Scientist: The binder covers a mostly helical surface of a bacterial tetratricopeptide repeat protein, where aromatic and aliphatic side chains lie among positive charges.

The target sequence is: MDAGGIERVRNEGYLPKKEFQAWLAMGLARLSFVGKNWVEAEERFDTVVRLYPDSGVAAYSVYWRGVSRYKRTHNPADLSAVTGEFRLKYQESIWAKKASVWGD

The starting minibinder, 87 residues long, is: NNEEEKKKMEELMYRFVKLLTKIFSKLGGKNAIKAIKLLFDFYISYEEGKSDPKIINKLIKYLTKYYGENEKVQAFIKFLKEMLKNQ

In silico complex, binder last:
Amino acid sequence: MDAGGIERVRNEGYLPKKEFQAWLAMGLARLSFVGKNWVEAEERFDTVVRLYPDSGVAAYSVYWRGVSRYKRTHNPADLSAVTGEFRLKYQESIWAKKASVWGD
Amino acid sequence: NNEEEKKKMEELMYRFVKLLTKIFSKLGGKNAIKAIKLLFDFYISYEEGKSDPKIINKLIKYLTKYYGENEKVQAFIKFLKEMLKNQ
């Protein structure tokens, strides 16, 4: 059914294709991050979160988007903000645990 | 084995970083703010898979100078030195 009838109209190509697209987008963000292009990395991780919020790399991308922002600003508040984001979504992700060290 | 020891070290690292973040946030002031920045730089380097010795040594030096009398900080410095030995 879906959120719209999706559960029985799935084909293997559709779901793996979207997950593959998310991983590719995340991979491009990682390349930007490794290259120390912090603005670009932040934007590319944000794209993953916006376009593929239910993918297996969404929580990862929330985390590293925030880290990319911190690398640009050097403001610890940008990391604490990531902790706050995980209170709203992806609470069960390992990335929520990893971000909790910045909390409050 | 190595995987079990790695998990234990990682869990201890999370606990230290969380604890010291709270301590320095309560203390406030420019020295504590810089301690937080250096602590977060260390944590991010670890999460990147790097554990950069320069970042670790910078953190050790700063914590020793300004917070070396604190028992929790002393324990963390010992932990960081052990991490350096295992690289």
């Amino acid at each position: 059914m879906d959120a719209g009838g999706i559960e029985r109209v799935r084909n293997e190509g559709y779901l793996p294709k979207k997950e593959f697209q998310a991983w590719l987008a995340m991979g491009l963000a990682r390349l930007s991050f490794v290259g120390k292009n912090w603005v670009e990395a932040e934007e590319r991780f944000d794209t993953v979160v916006r376009l593929y919020p239910d993918s297996g790399v969404a929580a990862y991308s929330v985390y590293w988007r925030g880290v990319s922002r911190y690398k640009r600003t050097h403001n610890p508040a940008d990391l604490s903000a990531v902790t706050g984001e995980f209170r709203l979504k992806y609470q069960e992700s390992i990335w929520a645990k990893k971000a909790s060290v910045w909390g409050d | 084995n190595n995987e079990e020891e790695k998990k234990k070290m990682e869990e201890l690292m999370y606990r230290f970083v969380k604890l010291l973040t709270k301590i320095f946030s309560k203390l406030g002031g420019k020295n504590a703010i810089k301690a937080i920045k250096l602590l977060f730089d260390f944590y991010i380097s670890y999460e990147e898979g790097k554990s950069d010795p320069k970042i670790i040594n910078k953190l050790i030096k700063y914590l020793t100078k300004y917070y070396g009398e604190n028992e929790k900080v002393q324990a963390f410095i010992k932990f960081l030195k052990e991490m350096l030995k295992n690289q």

Colleague: All structures and binding effects here are computed, so treat them as plausible estimates rather than measurements. Each variant is compared with the template, the best design so far.

Scientist: What does E11K/Y43Q do? In binder helix 1, Glu11 forms a salt bridge with target Lys97. In helix 2, Tyr43 rests against target Val101 and Trp102 and hydrogen-bonds to the Lys98 backbone.

Colleague: The pair is predicted to be tolerated, ranking about level, so the template stays. Lys11 has no steady partner, while Gln43 hydrogen-bonds to target Tyr63 and Trp102. Those bonds may offset the lost contacts.

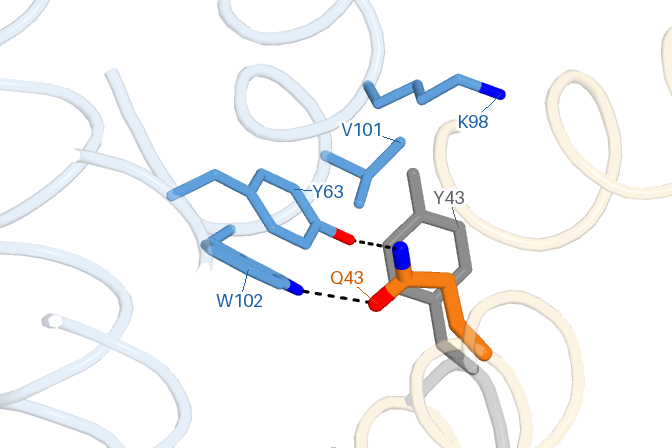
Y43Q, with the old side chain gray, the new one orange, and target Tyr63, Lys98, Val101 and Trp102 blue. The close-ups each come from a single predicted structure, whose polar contacts are dashed; a bond that most other predictions lack is treated as absent in the text.

Scientist: And E11Y/F40M? It replaces Glu11 along with binder Phe40, which lies against target Pro76, Leu79 and Trp102.

Colleague: Predicted affinity falls sharply. The binder has no reliable placement, so contacts cannot tell us which edit matters.

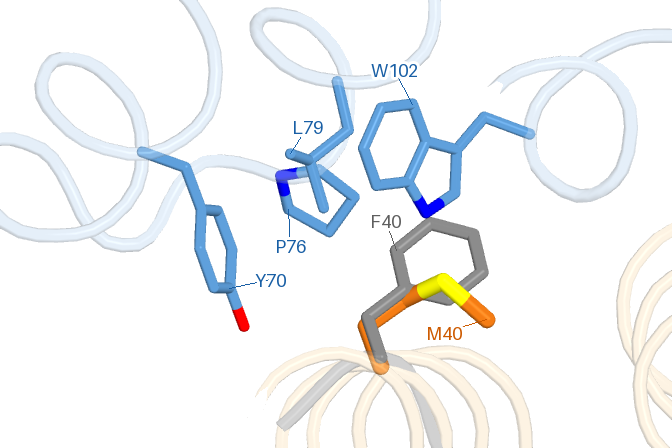
F40M beside target Pro76, Leu79 and Trp102.

Scientist: What about E11K/I44L? Binder Ile44 nestles among target Val67, Tyr70 and Leu79.

Colleague: It ranks far worse, with no convincing pose. Since E11K is tolerated alongside Y43Q, suspicion falls on I44L. Leucine is similarly hydrophobic, but its different branching may fit this patch poorly.

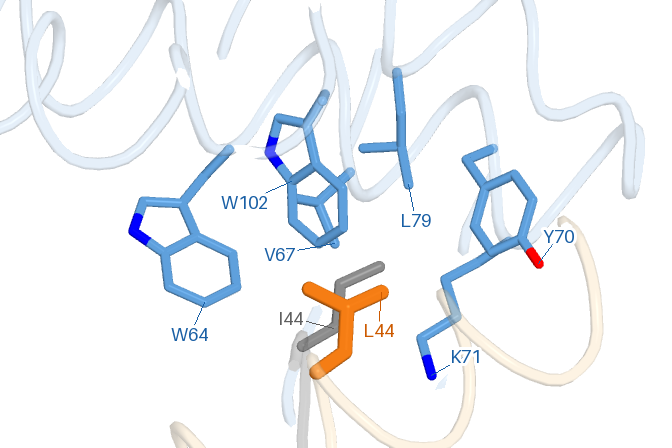
I44L among target Val67, Tyr70, Leu79 and Trp102.

Scientist: Take Y14R/T21I/Y43F/E48K. Besides Tyr43, it changes binder Tyr14, which contacts target Lys97 and Lys98, and Thr21, which grazes target Val101. Binder Glu48 touches target Phe33 and Trp64 and pairs with Lys71.

Colleague: This is predicted to be very damaging, and the pose is uncertain. Added positive charge near the target's lysines could be responsible, though no edit is isolated.

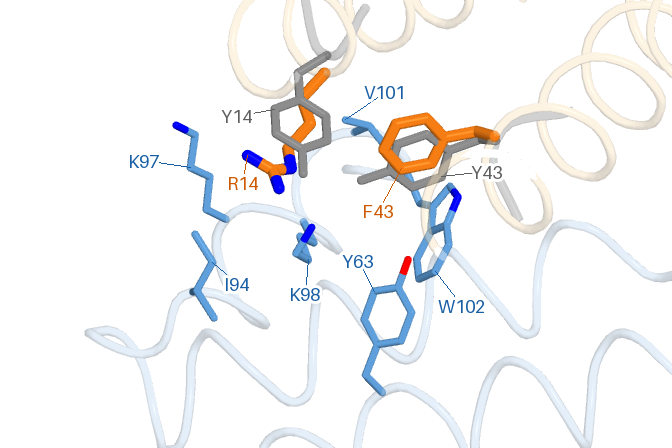
Y43F and Y14R overlaid on the template's pose, near target Lys97, Lys98 and Trp102.

Scientist: How does Y14F/Y43R/E47Q/E48D fare? It revisits three of those positions and adds binder Glu47, which leans on target Trp64 and forms a salt bridge with Lys98.

Colleague: The modelled interaction gets much weaker, leaving no dependable contacts. Adding arginine while removing an acid near target Lys98 may be unfavorable.

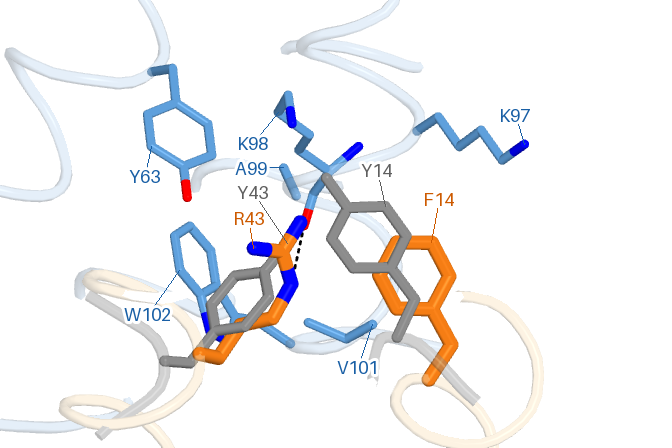
Y43R and Y14F near target Lys97, Lys98, Val101 and Trp102.

Scientist: Consider E10G/K18H/D41S/E47L. Binder Glu10 and Glu47 both pair with target Lys98. Binder Lys18 contacts target Ser100 and Val101, and binder Asp41 hydrogen-bonds to target Tyr70.

Colleague: It is predicted to impair binding severely, and the binder's position is unresolved. Three interface acids disappear together, and glycine may also loosen helix 1.

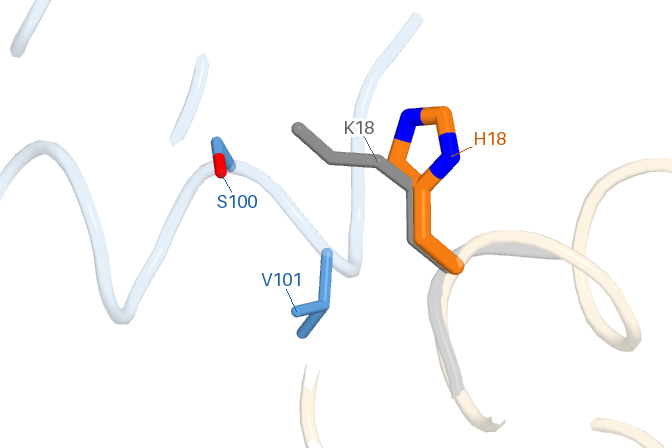
K18H overlaid on the template's pose, beside target Ser100 and Val101.

Scientist: What happens with F40L/Y43K/I44M/E48R? These helix 2 residues cover the target's hydrophobic patch around Leu79 and Trp102 and reach its Lys71.

Colleague: Predicted affinity drops steeply, with no trustworthy pose. Two new positive charges may be repelled by the target, and the reshaped hydrophobic side chains may fit less well.

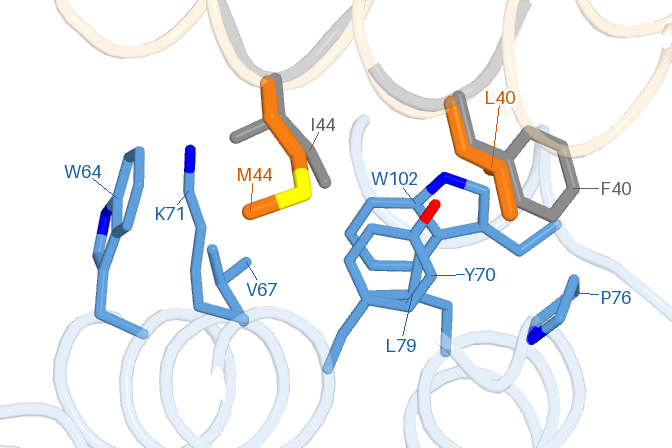
I44M and F40L overlaid on the template's pose, near target Val67, Pro76, Leu79 and Trp102.

Scientist: And Y14E/I36T? Binder Tyr14 lies along target Lys97, and binder Ile36 touches target Pro76.

Colleague: That ranks far worse and cannot be placed confidently. Glutamate might suit the nearby lysines, but both edits remove nonpolar surface, which perhaps matters more.

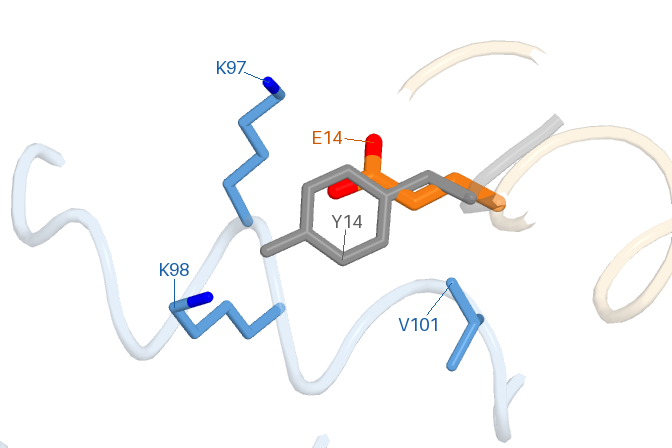
Y14E near target Lys97, Lys98 and Val101.

Scientist: How about F40S/E48D? It shortens binder Phe40, against target Pro76, Leu79 and Trp102, and binder Glu48, the partner of target Lys71.

Colleague: The pair is predicted to improve binding and becomes the template. Ser40 hydrogen-bonds to target Trp102, while Asp48 pairs with target Arg30 and still touches Trp64. Binder Thr21 and Ile44 now reach target Trp102, and binder Tyr14 switches its hydrogen bond to target Ser100, which loses its bond to binder Lys18. Removing the bulky ring may let the helices settle around the tryptophan, though either edit could supply the gain.

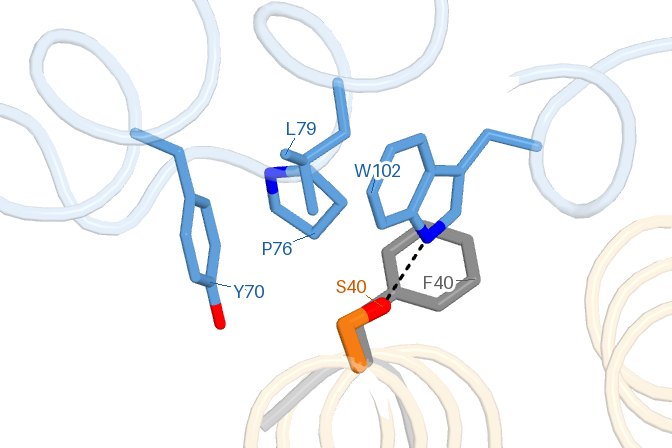
F40S beside target Pro76, Leu79 and Trp102.

Scientist: On that template, what does E11H/Y43F do? Binder Glu11 still pairs with target Lys97, and binder Tyr43 bonds to the target's Lys98 backbone.

Colleague: It is predicted to be highly damaging. Phe43 keeps the ring's packing but lacks the hydrogen bond, His11 finds no steady partner, and binder Tyr14 loses contacts too. These polar links may together hold the helices in register.

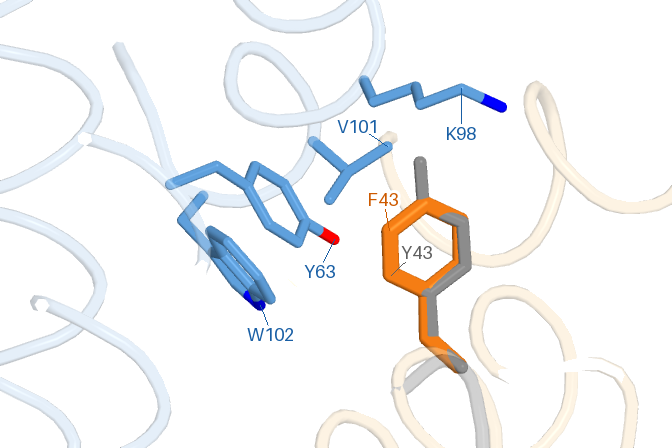
Y43F among target Tyr63, Lys98, Val101 and Trp102.

Scientist: And S40D/D41S? Binder Ser40 and Asp41 hydrogen-bond to target Trp102 and Tyr70, respectively.

Colleague: The swap greatly weakens the modelled interaction, and no clear pose emerges. Net charge is unchanged, so placement presumably matters: Asp40 would bring a charge beside hydrophobic residues, and Ser41 might not reach the tyrosine.

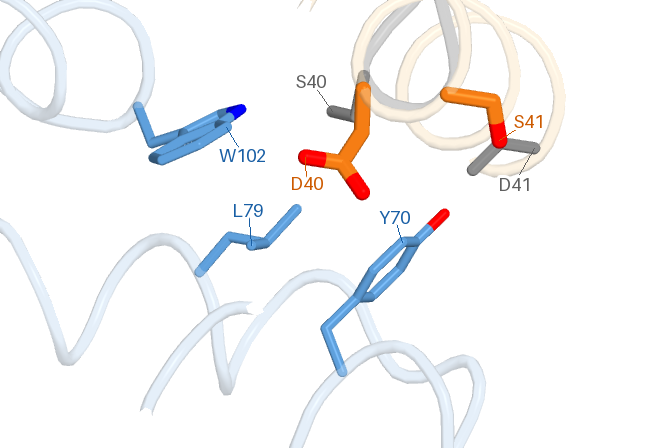
S40D and D41S overlaid on the template's pose, near target Tyr70, Leu79 and Trp102.

Scientist: Take K37R/E47F/T64S/E69D. Binder Lys37 contacts target Tyr70, His74 and Pro76, and binder Glu47 contacts target Trp64 and Lys98. The binder's Thr64, in helix 3, and Glu69, in a loop, make no steady contact.

Colleague: Predicted affinity rises, and all four edits enter the template. Arg37 keeps the backbone bond to target Tyr70 and lies against His74 and Pro76. Phe47 rests on target Lys98 without the salt bridge. Broader packing by these two is a plausible reason, but their effects are not separated.

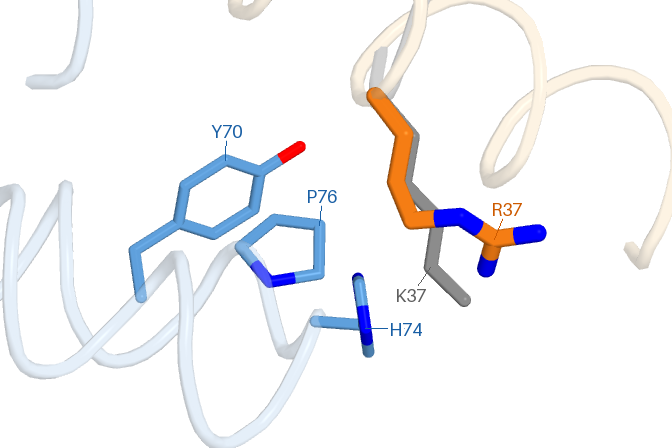
K37R beside target Tyr70, His74 and Pro76.

Scientist: What about V17A/R37Q/F47Y/K50M? Alongside those two positions, it changes binder Val17, against target Val101, and binder Lys50, a loop residue brushing target Val34.

Colleague: It ranks worse, so the template stands. Ala17 and Tyr47 keep their partners, Gln37 trades packing on target His74 for a bond to its backbone, and Met50 has no steady contact. Smaller side chains at 17 and 37 may pack less fully.

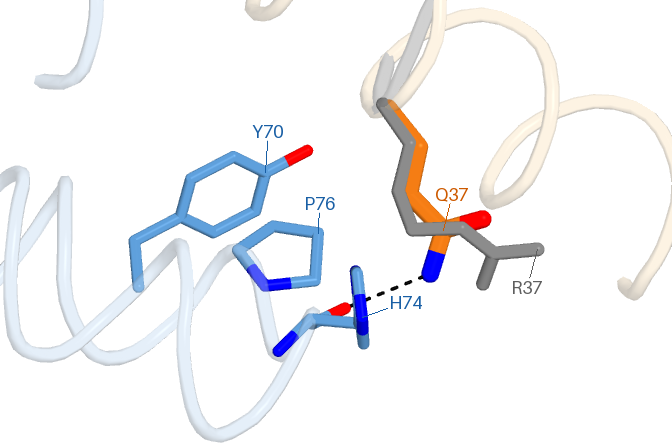
R37Q beside target Tyr70, His74 and Pro76.

Scientist: And I44A/K50H? Binder Lys50 is peripheral, while Ile44 now touches target Trp64, Val67, Tyr70, Leu79 and Trp102.

Colleague: This is predicted to impair binding greatly. Ala44 reaches only target Val67 and Trp102, and His50 has no steady partner. Binder Thr21 and Arg37 lose contacts, although Phe47 gains target Trp64. An underfilled hydrophobic center is the likely cause.

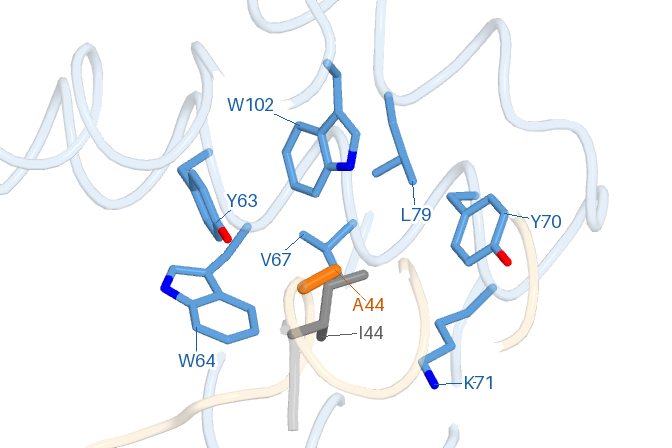
I44A among target Trp64, Val67, Tyr70, Leu79 and Trp102.

Scientist: How does I36M/R37K fare? Both binder residues touch target Pro76, and the arginine also covers target His74.

Colleague: Predicted affinity falls a long way. Met36 loses steady contact, Lys37 keeps only target Pro76, and binder Thr21 leaves target Trp102. Earlier templates carry Lys37, so I36M may be the larger problem.

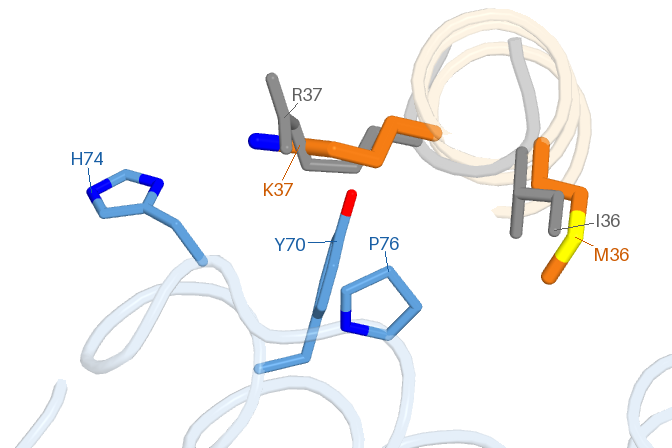
R37K and I36M near target Tyr70, His74 and Pro76.

Scientist: Consider E11Q/V17M/I33V/R37V. Binder Glu11, Val17 and Arg37 contact target Lys97, Val101 and the His74 region, respectively, while binder Ile33 skims target Pro76.

Colleague: The modelled interaction becomes far weaker. Met17 and Val33 keep similar contacts, but Gln11 loses the salt bridge, Val37 misses target His74, and binder Thr21 leaves target Trp102. Those losses may add up.

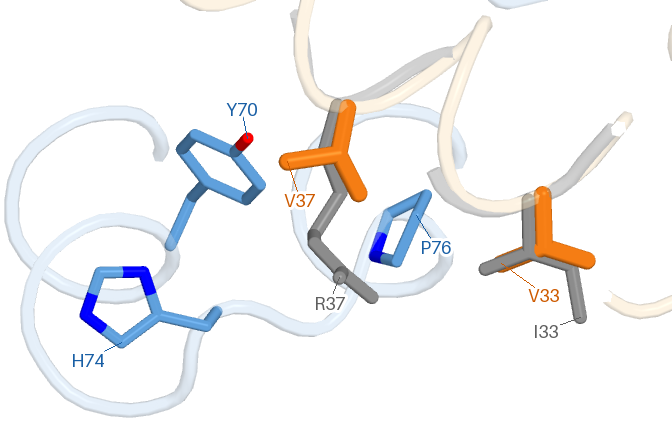
R37V and I33V near target Tyr70, His74 and Pro76.

Scientist: What of V17P/I33F/R37Y/F47Q? It changes three of the same residues, plus binder Phe47, which rests on target Lys98.

Colleague: It ranks far worse, without a credible pose. Proline probably disrupts helix 1, though the other edits may contribute.

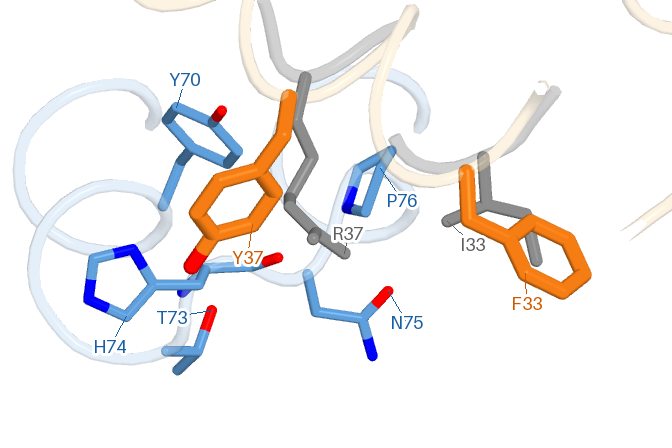
R37Y and I33F overlaid on the template's pose, near target Tyr70, His74 and Pro76.

Scientist: Which design is best overall?

Colleague: The template carrying K37R/F40S/E47F/E48D/T64S/E69D. It ranks far better than the start, and its interface is predicted with confidence.

Its sequence is: NNEEEKKKMEELMYRFVKLLTKIFSKLGGKNAIKAIRLLSDFYISYFDGKSDPKIINKLIKYLSKYYGDNEKVQAFIKFLKEMLKNQ

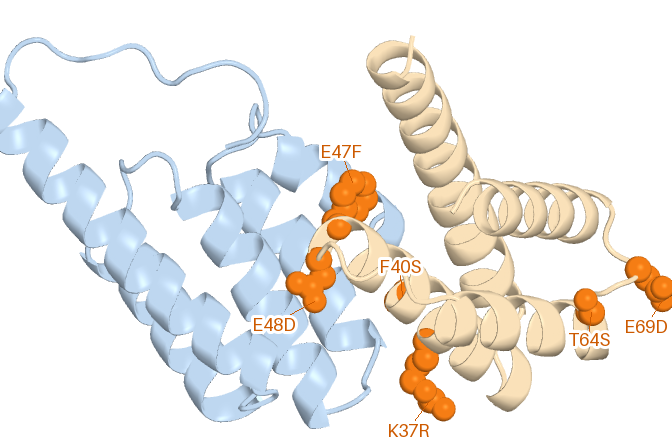
The final complex, with the target pale blue, the binder pale orange, and side chains that differ from the start as orange spheres.

Scientist: So what does this target want from a binder?

Colleague: The predictions favor two helices gathered around target Val101 and Trp102. On binder helix 2, that means branched, hydrophobic Ile44 at the center, small polar Ser40 beside the tryptophan, and a hydrogen-bonding side chain at 43, tyrosine or possibly glutamine. Binder Asp41 and Asp48 engage target Tyr70 and Arg30, binder Ile36 and Arg37 cover target Pro76, and binder Phe47 lies on target Lys98. On helix 1, they favor aromatic Tyr14 and nonpolar Val17 against target Val101, with binder Glu11 offering a salt bridge that is sometimes dispensable.

They disfavor shrinking or reshaping binder Ile44 and Ile36, placing positive charge at 14, 43 or 48, moving the acid from 41 to 40, and putting proline or glycine into helix 1. Every variant combines edits, so each single-position preference remains an inference.